The starting design is a nanobody directed at MazF, an mRNA interferase from Bacillaceae.

Target sequence: MTSHIPEKGDLAFLDFNPQSGVEQAGHRPCLVLTPSSFNAATGLAFVCPIRSRSHGWPFEVELLEELAIEGYILTDQIKSLDWKARNLRVKGQASESVMQECFDKIHTFL

Starting nanobody: QVQLQESGGGLVQAGGSLRLSCAASGNTFSEDSFGWYRQAPGKEREFVAAITSLGSTEYADSVKGRFTISRDNAKNTVYLQMNSLKPEDTAVYYCASRGDDYWGQGTQVTVSS

Co-folded model of the target and the binder:
């Protein structure tokens, strides 16, 4: 477990939202989109959630090459969150090609 | 919890039109993305159309130019306008929320030749 500021491209787990009641109590996987300079200065990080199932959704990106976290990145479900409060724990890094595909999809609607 | 209810299905002749509606309950509608999927008998559920929270759309190749997805945030409703319907469009149509991964119960569309 490293104790550092999240970086753009980090594949991580975060503690899921306790204010939503009984949704879940465990860690959920995500991809960090924002650079460490932003994350350090603001205490926030923008992330995409990662889901285990594909539904042929045009805004999902398959995470093919990462063994620490597998699944489908949901580029249309960007969240802003307090990464310290959510106990964000980095497990690996997405490849440059995965990051490029994610931003390409994000740019179709931003 | 989000609940989704489809309506507007029915029997229509080839070349005709239908408009499907998906009423969503919950206070996060405007922040969510929605899609339409369909499942014909004996086949896997397939993607039809998507609309993001900001209104960007995507379509399956088989329906592009004939179907239009839209949303009305004031009414918490997603629509699928289906024009130039073909017998191949016969299926149960499902509305899906992507943020919460919820699905409606589906509405039957039957296109007769």
């Amino acid at each position: 477990m490293t104790s550092h500021i999240p970086e753009k491209g980090d594949l991580a787990f975060l503690d899921f939202n306790p204010q939503s009641g009984v949704e879940q109590a465990g860690h959920r996987p995500c991809l960090v989109l924002t650079p460490s300079s932003f994350n350090a200065a603001t205490g926030l990080a923008f992330v995409c959630p990662i889901r285990s199932r594909s539904h042929g959704w045009p805004f999902e990106v398959e995470l093919l090459e990462e063994l620490a976290i597998e699944g489908y990145i949901l580029t249309d479900q960007i969240k802003s969150l307090d990464w310290k409060a959510r106990n964000l724990r980095v497990k690996g890094q997405a490849s440059e090609s995965v990051m490029q595909e994610c931003f390409d999809k994000i740019h179709t609607f931003l | 919890q989000v609940q989704l209810q489809e309506s507007g299905g029915g029997l229509v002749q080839a070349g005709g039109s239908l408009r499907l509606s998906c009423a969503a309950s919950g206070n996060t509608f405007s922040e969510d993305s929605f899609g339409w999927y369909r499942q014909a008998p004996g086949k896997e559920r397939e993607f039809v159309a998507a609309i993001t929270s900001l209104g960007s759309t995507e379509y399956a190749d088989s329906v592009k130019g004939r179907f239009t997805i839209s949303r009305d945030n004031a009414k918490n409703t997603v629509y699928l306008q289906m024009n130039s319907l073909k017998p191949e469009d016969t299926a149960v149509y499902y509305c899906a929320s992507r943020g919460d991964d919820y699905w409606g119960q589906g509405t039957q569309v039957t296109v007769s030749s």

Numbering runs sequentially along each chain, with no antibody scheme applied. All structures and binding outcomes here are predictions, with no measured affinities behind them.

The nanobody sits over the target loop running from H55 to F59. Binder residues S33, F47, A50 and R98 surround target W57, while Y37, R98 and W103 meet target H55. From CDR2, T52 and E58 lie against target F59, and S56 reaches a helix at F109. Hydrogen bonds link binder S33 to target D76, Y37 to the backbone of H55, and the backbone of G99 to R51.

## Round 1: A50->P

Binder A50, in CDR2, rests against target W57 and P58. Set against the starting design, the A50->P variant is predicted to be a far weaker binder, and it is dropped. No reliable binding pose emerges. Proline removes a backbone NH and restricts the chain, which may distort the surface under the target loop.

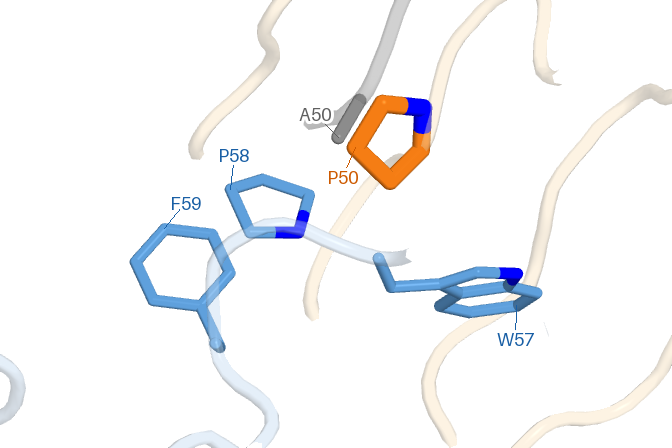
A50->P with target W57, P58 and F59, showing the old side chain in gray, the new one in orange and target residues in blue. In every panel, a dashed line is a polar contact in that particular model; only those that persist from model to model count as bonds in the text.

## Round 2: R98->M

Binder R98, in CDR3, lies against target H55 and W57. Incorporating R98->M is expected to boost affinity, making this the best design so far. Methionine keeps the W57 contact and gives up H55. It probably supplies a flexible, nonpolar chain for the tryptophan without bringing a positive charge close to target R51.

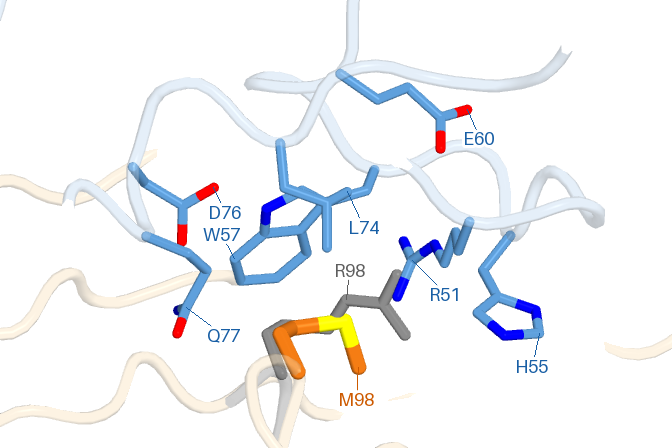
R98->M among target residues including R51, H55 and W57.

## Round 3: E31->A

Binder E31, in CDR1, only grazes target Q77 and K79. Once E31->A is introduced, the modelled interaction stays about the same, and the swap is not kept. Alanine makes no consistent target contact, suggesting that the glutamate contributes little despite the nearby lysine.

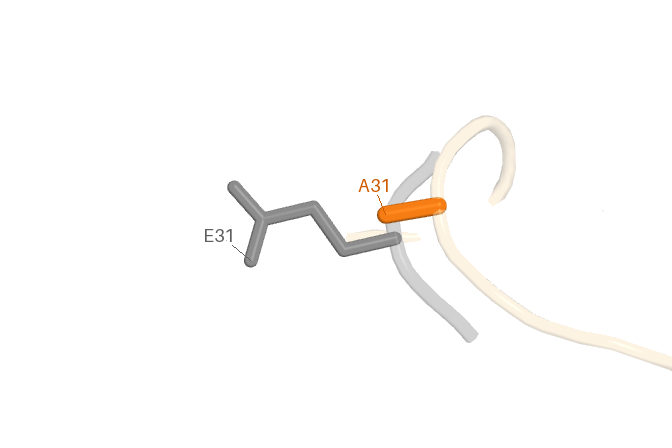
E31->A, with no target residue close enough to be drawn.

## Round 4: L54->P

Binder L54, in CDR2, brushes target F109 and L110. With L54->P, the complex is predicted to be about as stable as before, so leucine stays. Proline settles against F109. This turn apparently accommodates the ring, but the closer contact brings no clear benefit.

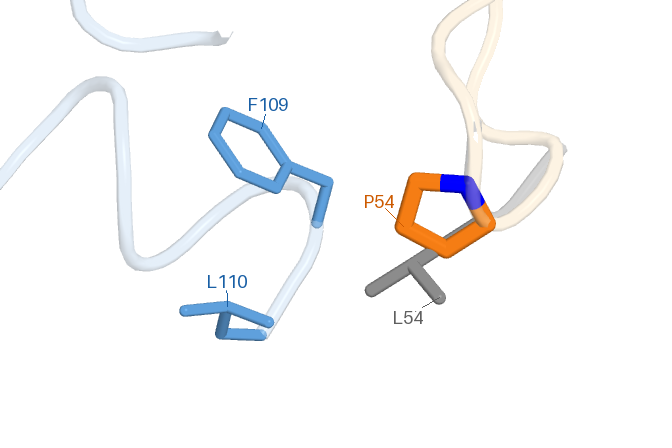
L54->P beside target F109 and L110.

## Round 5: S33->R

Binder S33, in CDR1, touches target W57 and, in the best design so far, hydrogen-bonds to D76 and Q77. The prediction classes S33->R as strongly affinity-reducing, and it is discarded. The nanobody has no dependable placement on the target. Arginine could in principle pair with D76, but it is probably too long for the space serine occupies.

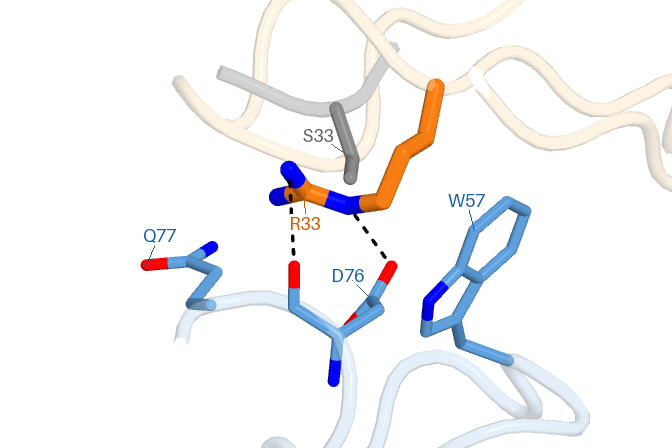
S33->R with target W57, D76 and Q77.

## Round 6: G99->L

Binder G99, in CDR3, makes only glancing contact with target Q77. In silico, G99->L should lower affinity, so glycine stays. Leucine lies against Q77, but a greasy side chain is a poor partner for that polar amide. The loop may also need the backbone freedom of glycine.

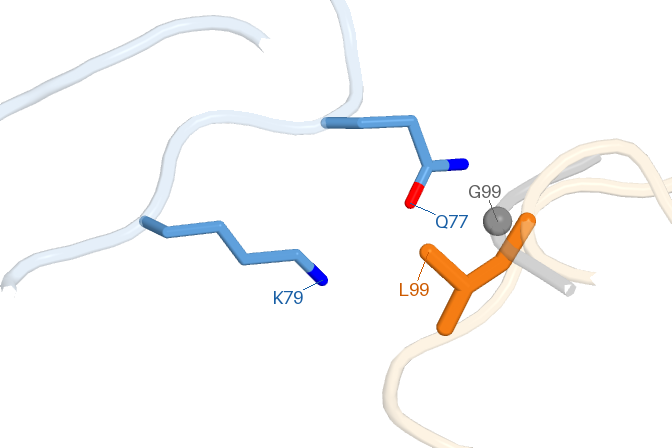
G99->L near target Q77 and K79.

## Round 7: E58->K

Binder E58, in CDR2, lies along target P58 and F59. The E58->K variant is predicted to bind about as well as the best design so far and is not adopted. Lysine keeps both contacts. Since reversing the charge matters so little, the contact likely comes from the methylene stretch these side chains share.

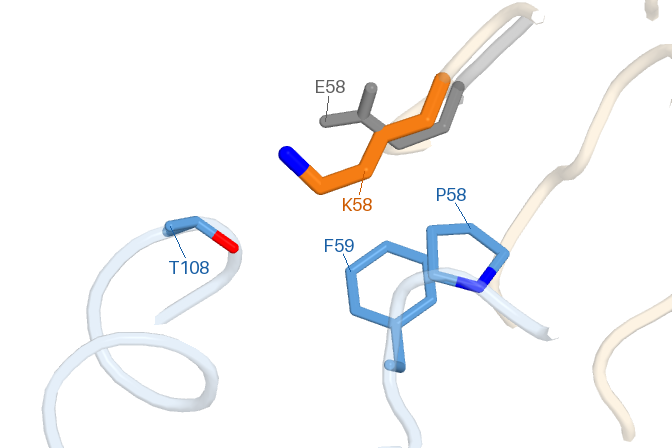
E58->K with target P58, F59 and T108.

## Round 8: S33->K

Binder S33 sits against target W57, with hydrogen bonds to D76 and Q77. Incorporating S33->K is expected to reduce affinity sharply, and serine remains. No trustworthy pose is found. Lysine has a slimmer tip than arginine, yet it too seems oversized, whatever attraction D76 might offer.

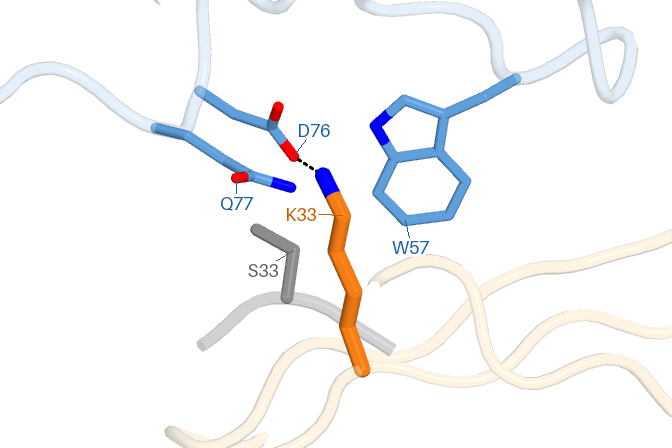
S33->K with target W57, D76 and Q77.

## Round 9: S56->R

Binder S56, in CDR2, touches target F109. After S56->R, the computed interaction is essentially unchanged, and the swap is left behind. Arginine reaches F59 and T108 as well as F109. There seems to be room here, though the cost of ordering a long side chain may cancel the added contact.

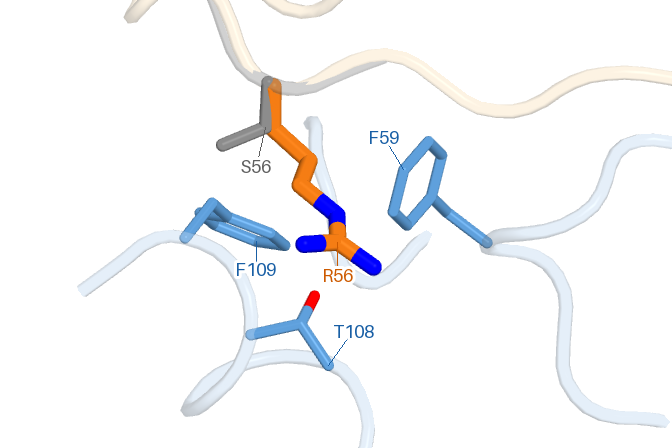
S56->R with target F59, T108 and F109.

## Round 10: E58->L

Binder E58 runs alongside target P58 and F59. If the binder acquires E58->L, the modelled complex becomes less stable, so glutamate stays. Leucine holds P58 but loses F59. Its short, forked shape probably cannot follow this surface as glutamate and lysine do, even though it is more hydrophobic.

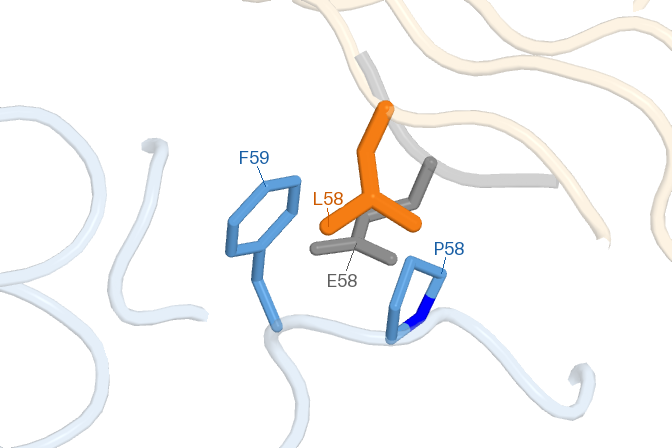
E58->L beside target P58 and F59.

## Round 11: L54->M

Binder L54 sits at the edge of the interface, skimming target F109 and L110. L54->M comes out as affinity-neutral in the prediction and is not carried forward. Methionine skims the same residues. With leucine, proline and methionine performing alike, this position seems to contribute little.

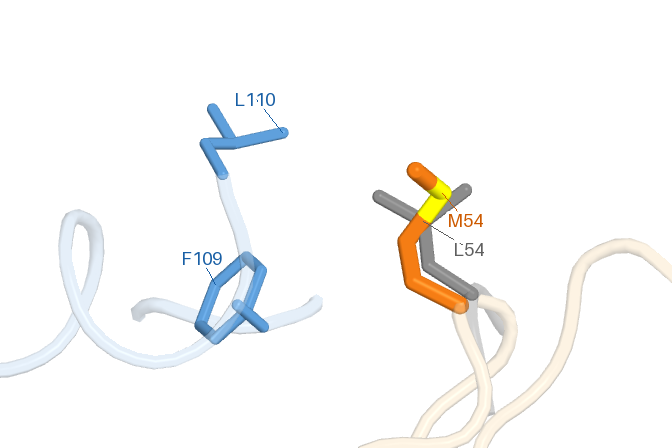
L54->M beside target F109 and L110.

## Round 12: M98->L

Binder M98, introduced in round 2, rests on target W57. Computationally, M98->L should lower affinity by a wide margin, so methionine is retained. The variant yields no credible pose. Hydrophobicity alone is apparently insufficient: arginine and methionine both have flexible chains without an early branch, whereas leucine's fork may crowd W57.

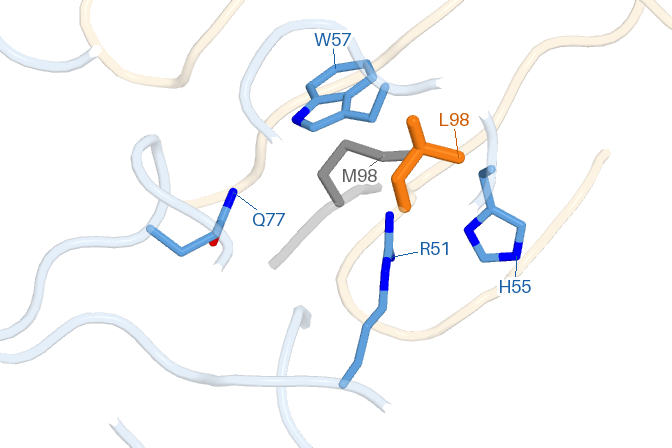
M98->L with target R51, H55, W57 and Q77.

## Round 13: G35->A

Binder G35, at the end of CDR1, lightly touches target W57. Compared with the best design so far, the G35->A variant is a much weaker predicted binder and is set aside. Its position on the target is uncertain. The swap adds just a methyl group, which suggests that glycine leaves space the tryptophan needs.

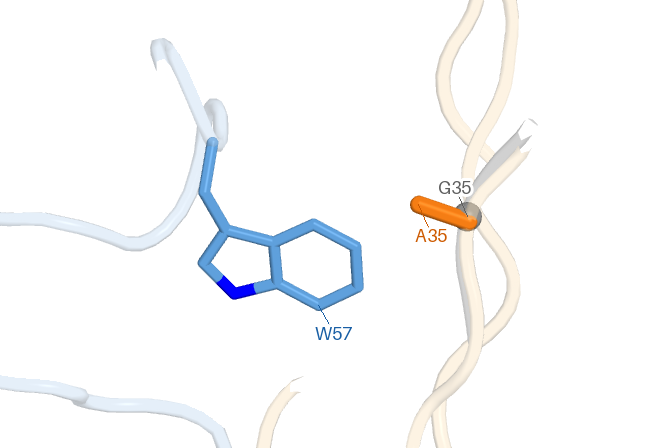
G35->A next to target W57.

## Round 14: F34->L

Binder F34, in CDR1, has only marginal contact with target W57. Incorporating F34->L is predicted to reduce affinity, and phenylalanine stays. Leucine's contact is equally marginal, and binder Y37 gains contact with W57, so the contacts do not explain the loss. This position usually faces a nanobody's core, where a smaller residue might support CDR1 less well.

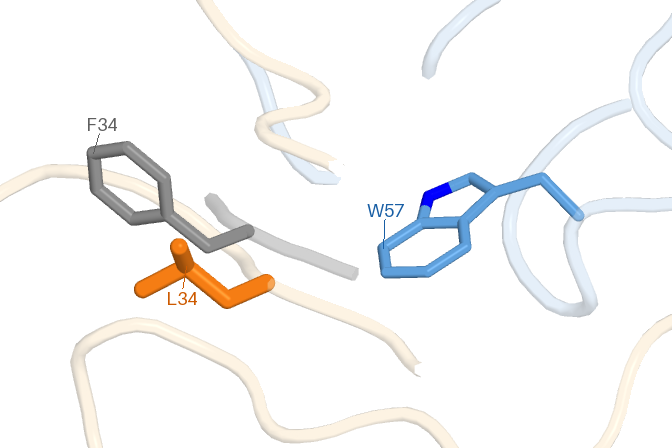
F34->L near target W57.

## Round 15: S33->Y

Binder S33 contacts target W57 while hydrogen-bonding to D76 and Q77. With S33->Y in place, the modelled interaction weakens greatly, and the swap is rejected. No convincing pose forms. Tyrosine is uncharged and keeps a hydroxyl, so bulk is the likeliest problem it shares with arginine and lysine.

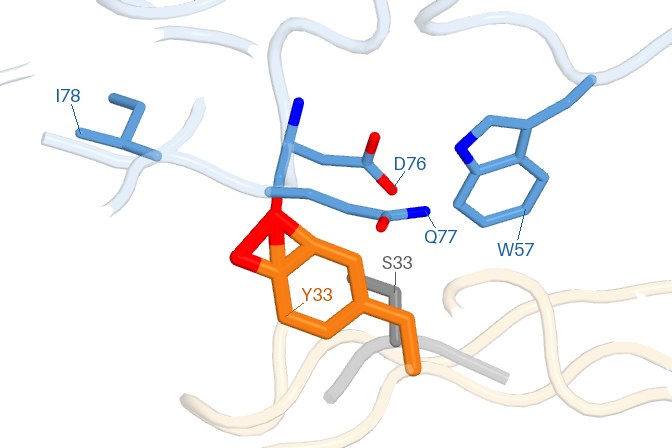
S33->Y with target W57, D76, Q77 and I78.

## Round 16: G99->Y

Binder G99 just brushes target Q77. Given G99->Y, the complex is expected to be less stable, so glycine is kept. Tyrosine contacts both Q77 and K79. As with leucine, extra contact does not help, which points to a need for glycine's small size or flexibility.

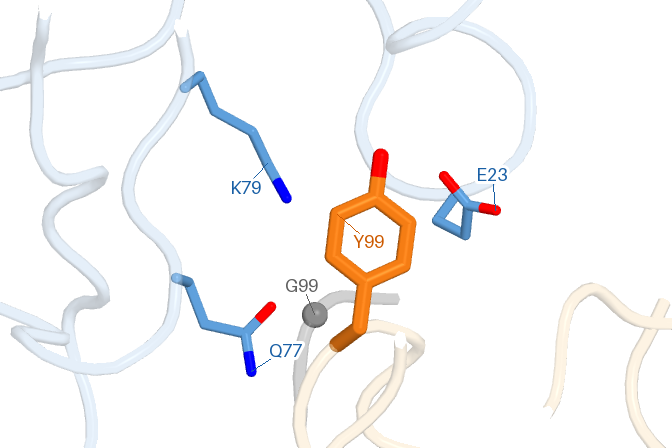
G99->Y with target E23, Q77 and K79.

## Round 17: G55->D

Binder G55, in CDR2, has no persistent contact with the target. The predicted class for G55->D is affinity-neutral, and the swap is not taken up. Aspartate also stays clear of the target, presumably pointing into solvent.

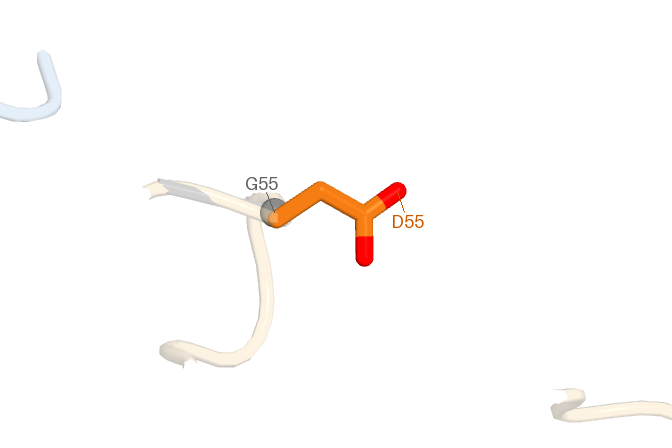
G55->D, with no target residue near enough to be drawn.

## Round 18: D101->L

Binder D101, in CDR3, forms a salt bridge with target R53 and a hydrogen bond to H55. In silico, D101->L should raise affinity, and it joins M98 in the best design so far. Leucine gives up those polar links and lies against H55, while binder W103 loses its contact with that histidine. Covering the ring may be worth more than the salt bridge, since charged groups must shed water to pair up.

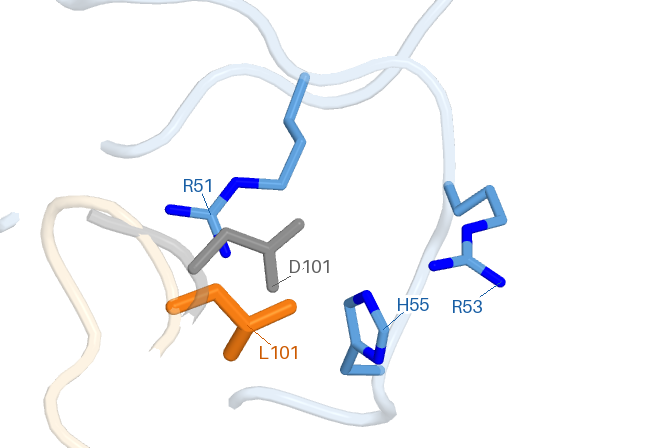
D101->L with target R51, R53 and H55.

## Round 19: S33->R

With L101 now present, binder S33 touches target W57 and hydrogen-bonds to D76. Against this updated design, the S33->R variant is predicted to bind far more weakly and is dropped. Again there is no reliable pose, so the CDR3 change does not appear to make room for arginine.

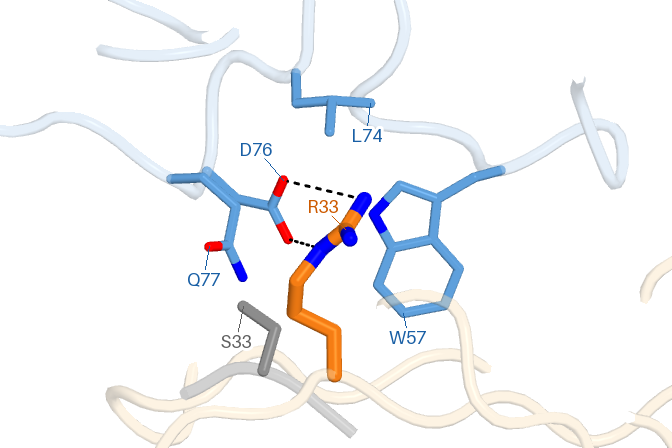
S33->R with target W57, L74, D76 and Q77.

## The resulting design

The best design overall carries R98->M and D101->L. It is predicted to bind far better than the start, and its interface is modelled with confidence.

Final nanobody: QVQLQESGGGLVQAGGSLRLSCAASGNTFSEDSFGWYRQAPGKEREFVAAITSLGSTEYADSVKGRFTISRDNAKNTVYLQMNSLKPEDTAVYYCASMGDLYWGQGTQVTVSS

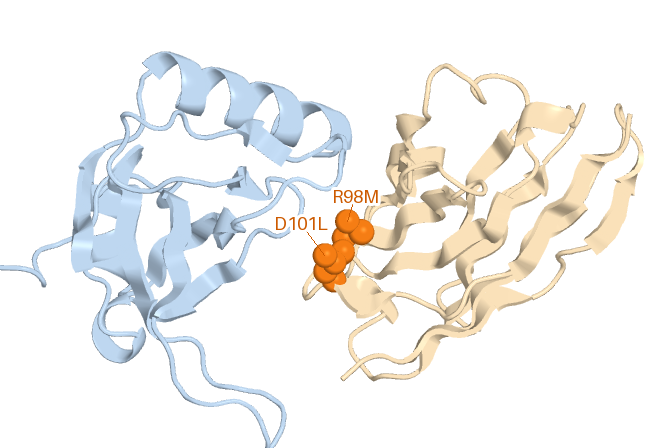
The whole final complex, with the target in pale blue, the binder in pale orange and side chains that differ from the start as orange spheres.

## What this target wants

The predictions favor a close fit around target W57, which meets binder S33, Y37, F47, A50 and M98 in the final design. Position 98 does best with flexible, nonpolar methionine, while position 101 favors leucine against target H55 over a charged partner for R53. Binder F47 and A50 also meet target P58, and T52 and S56 cover F109. At binder position 58, a side chain with an unbranched stem and either charge can span target P58 and F59.

Hydrogen bonds complete the modelled interface: binder D32 to target Q77, S33 to D76, Y37 to the H55 backbone, and the backbones of M98 and G99 to R51. D32, Y37, F47 and T52 are never swapped, so their importance is inferred from contacts alone.

The predictions favor keeping the binder's small residues S33, G35, A50 and G99, along with F34. They argue against bulk at 33 or 99, even a methyl at 35, proline at 50, and leucine at 34, 58 or 98. Binder positions 31, 54, 55 and 56 tolerate the swaps tried but show no predicted gain, even where contact with the target increases.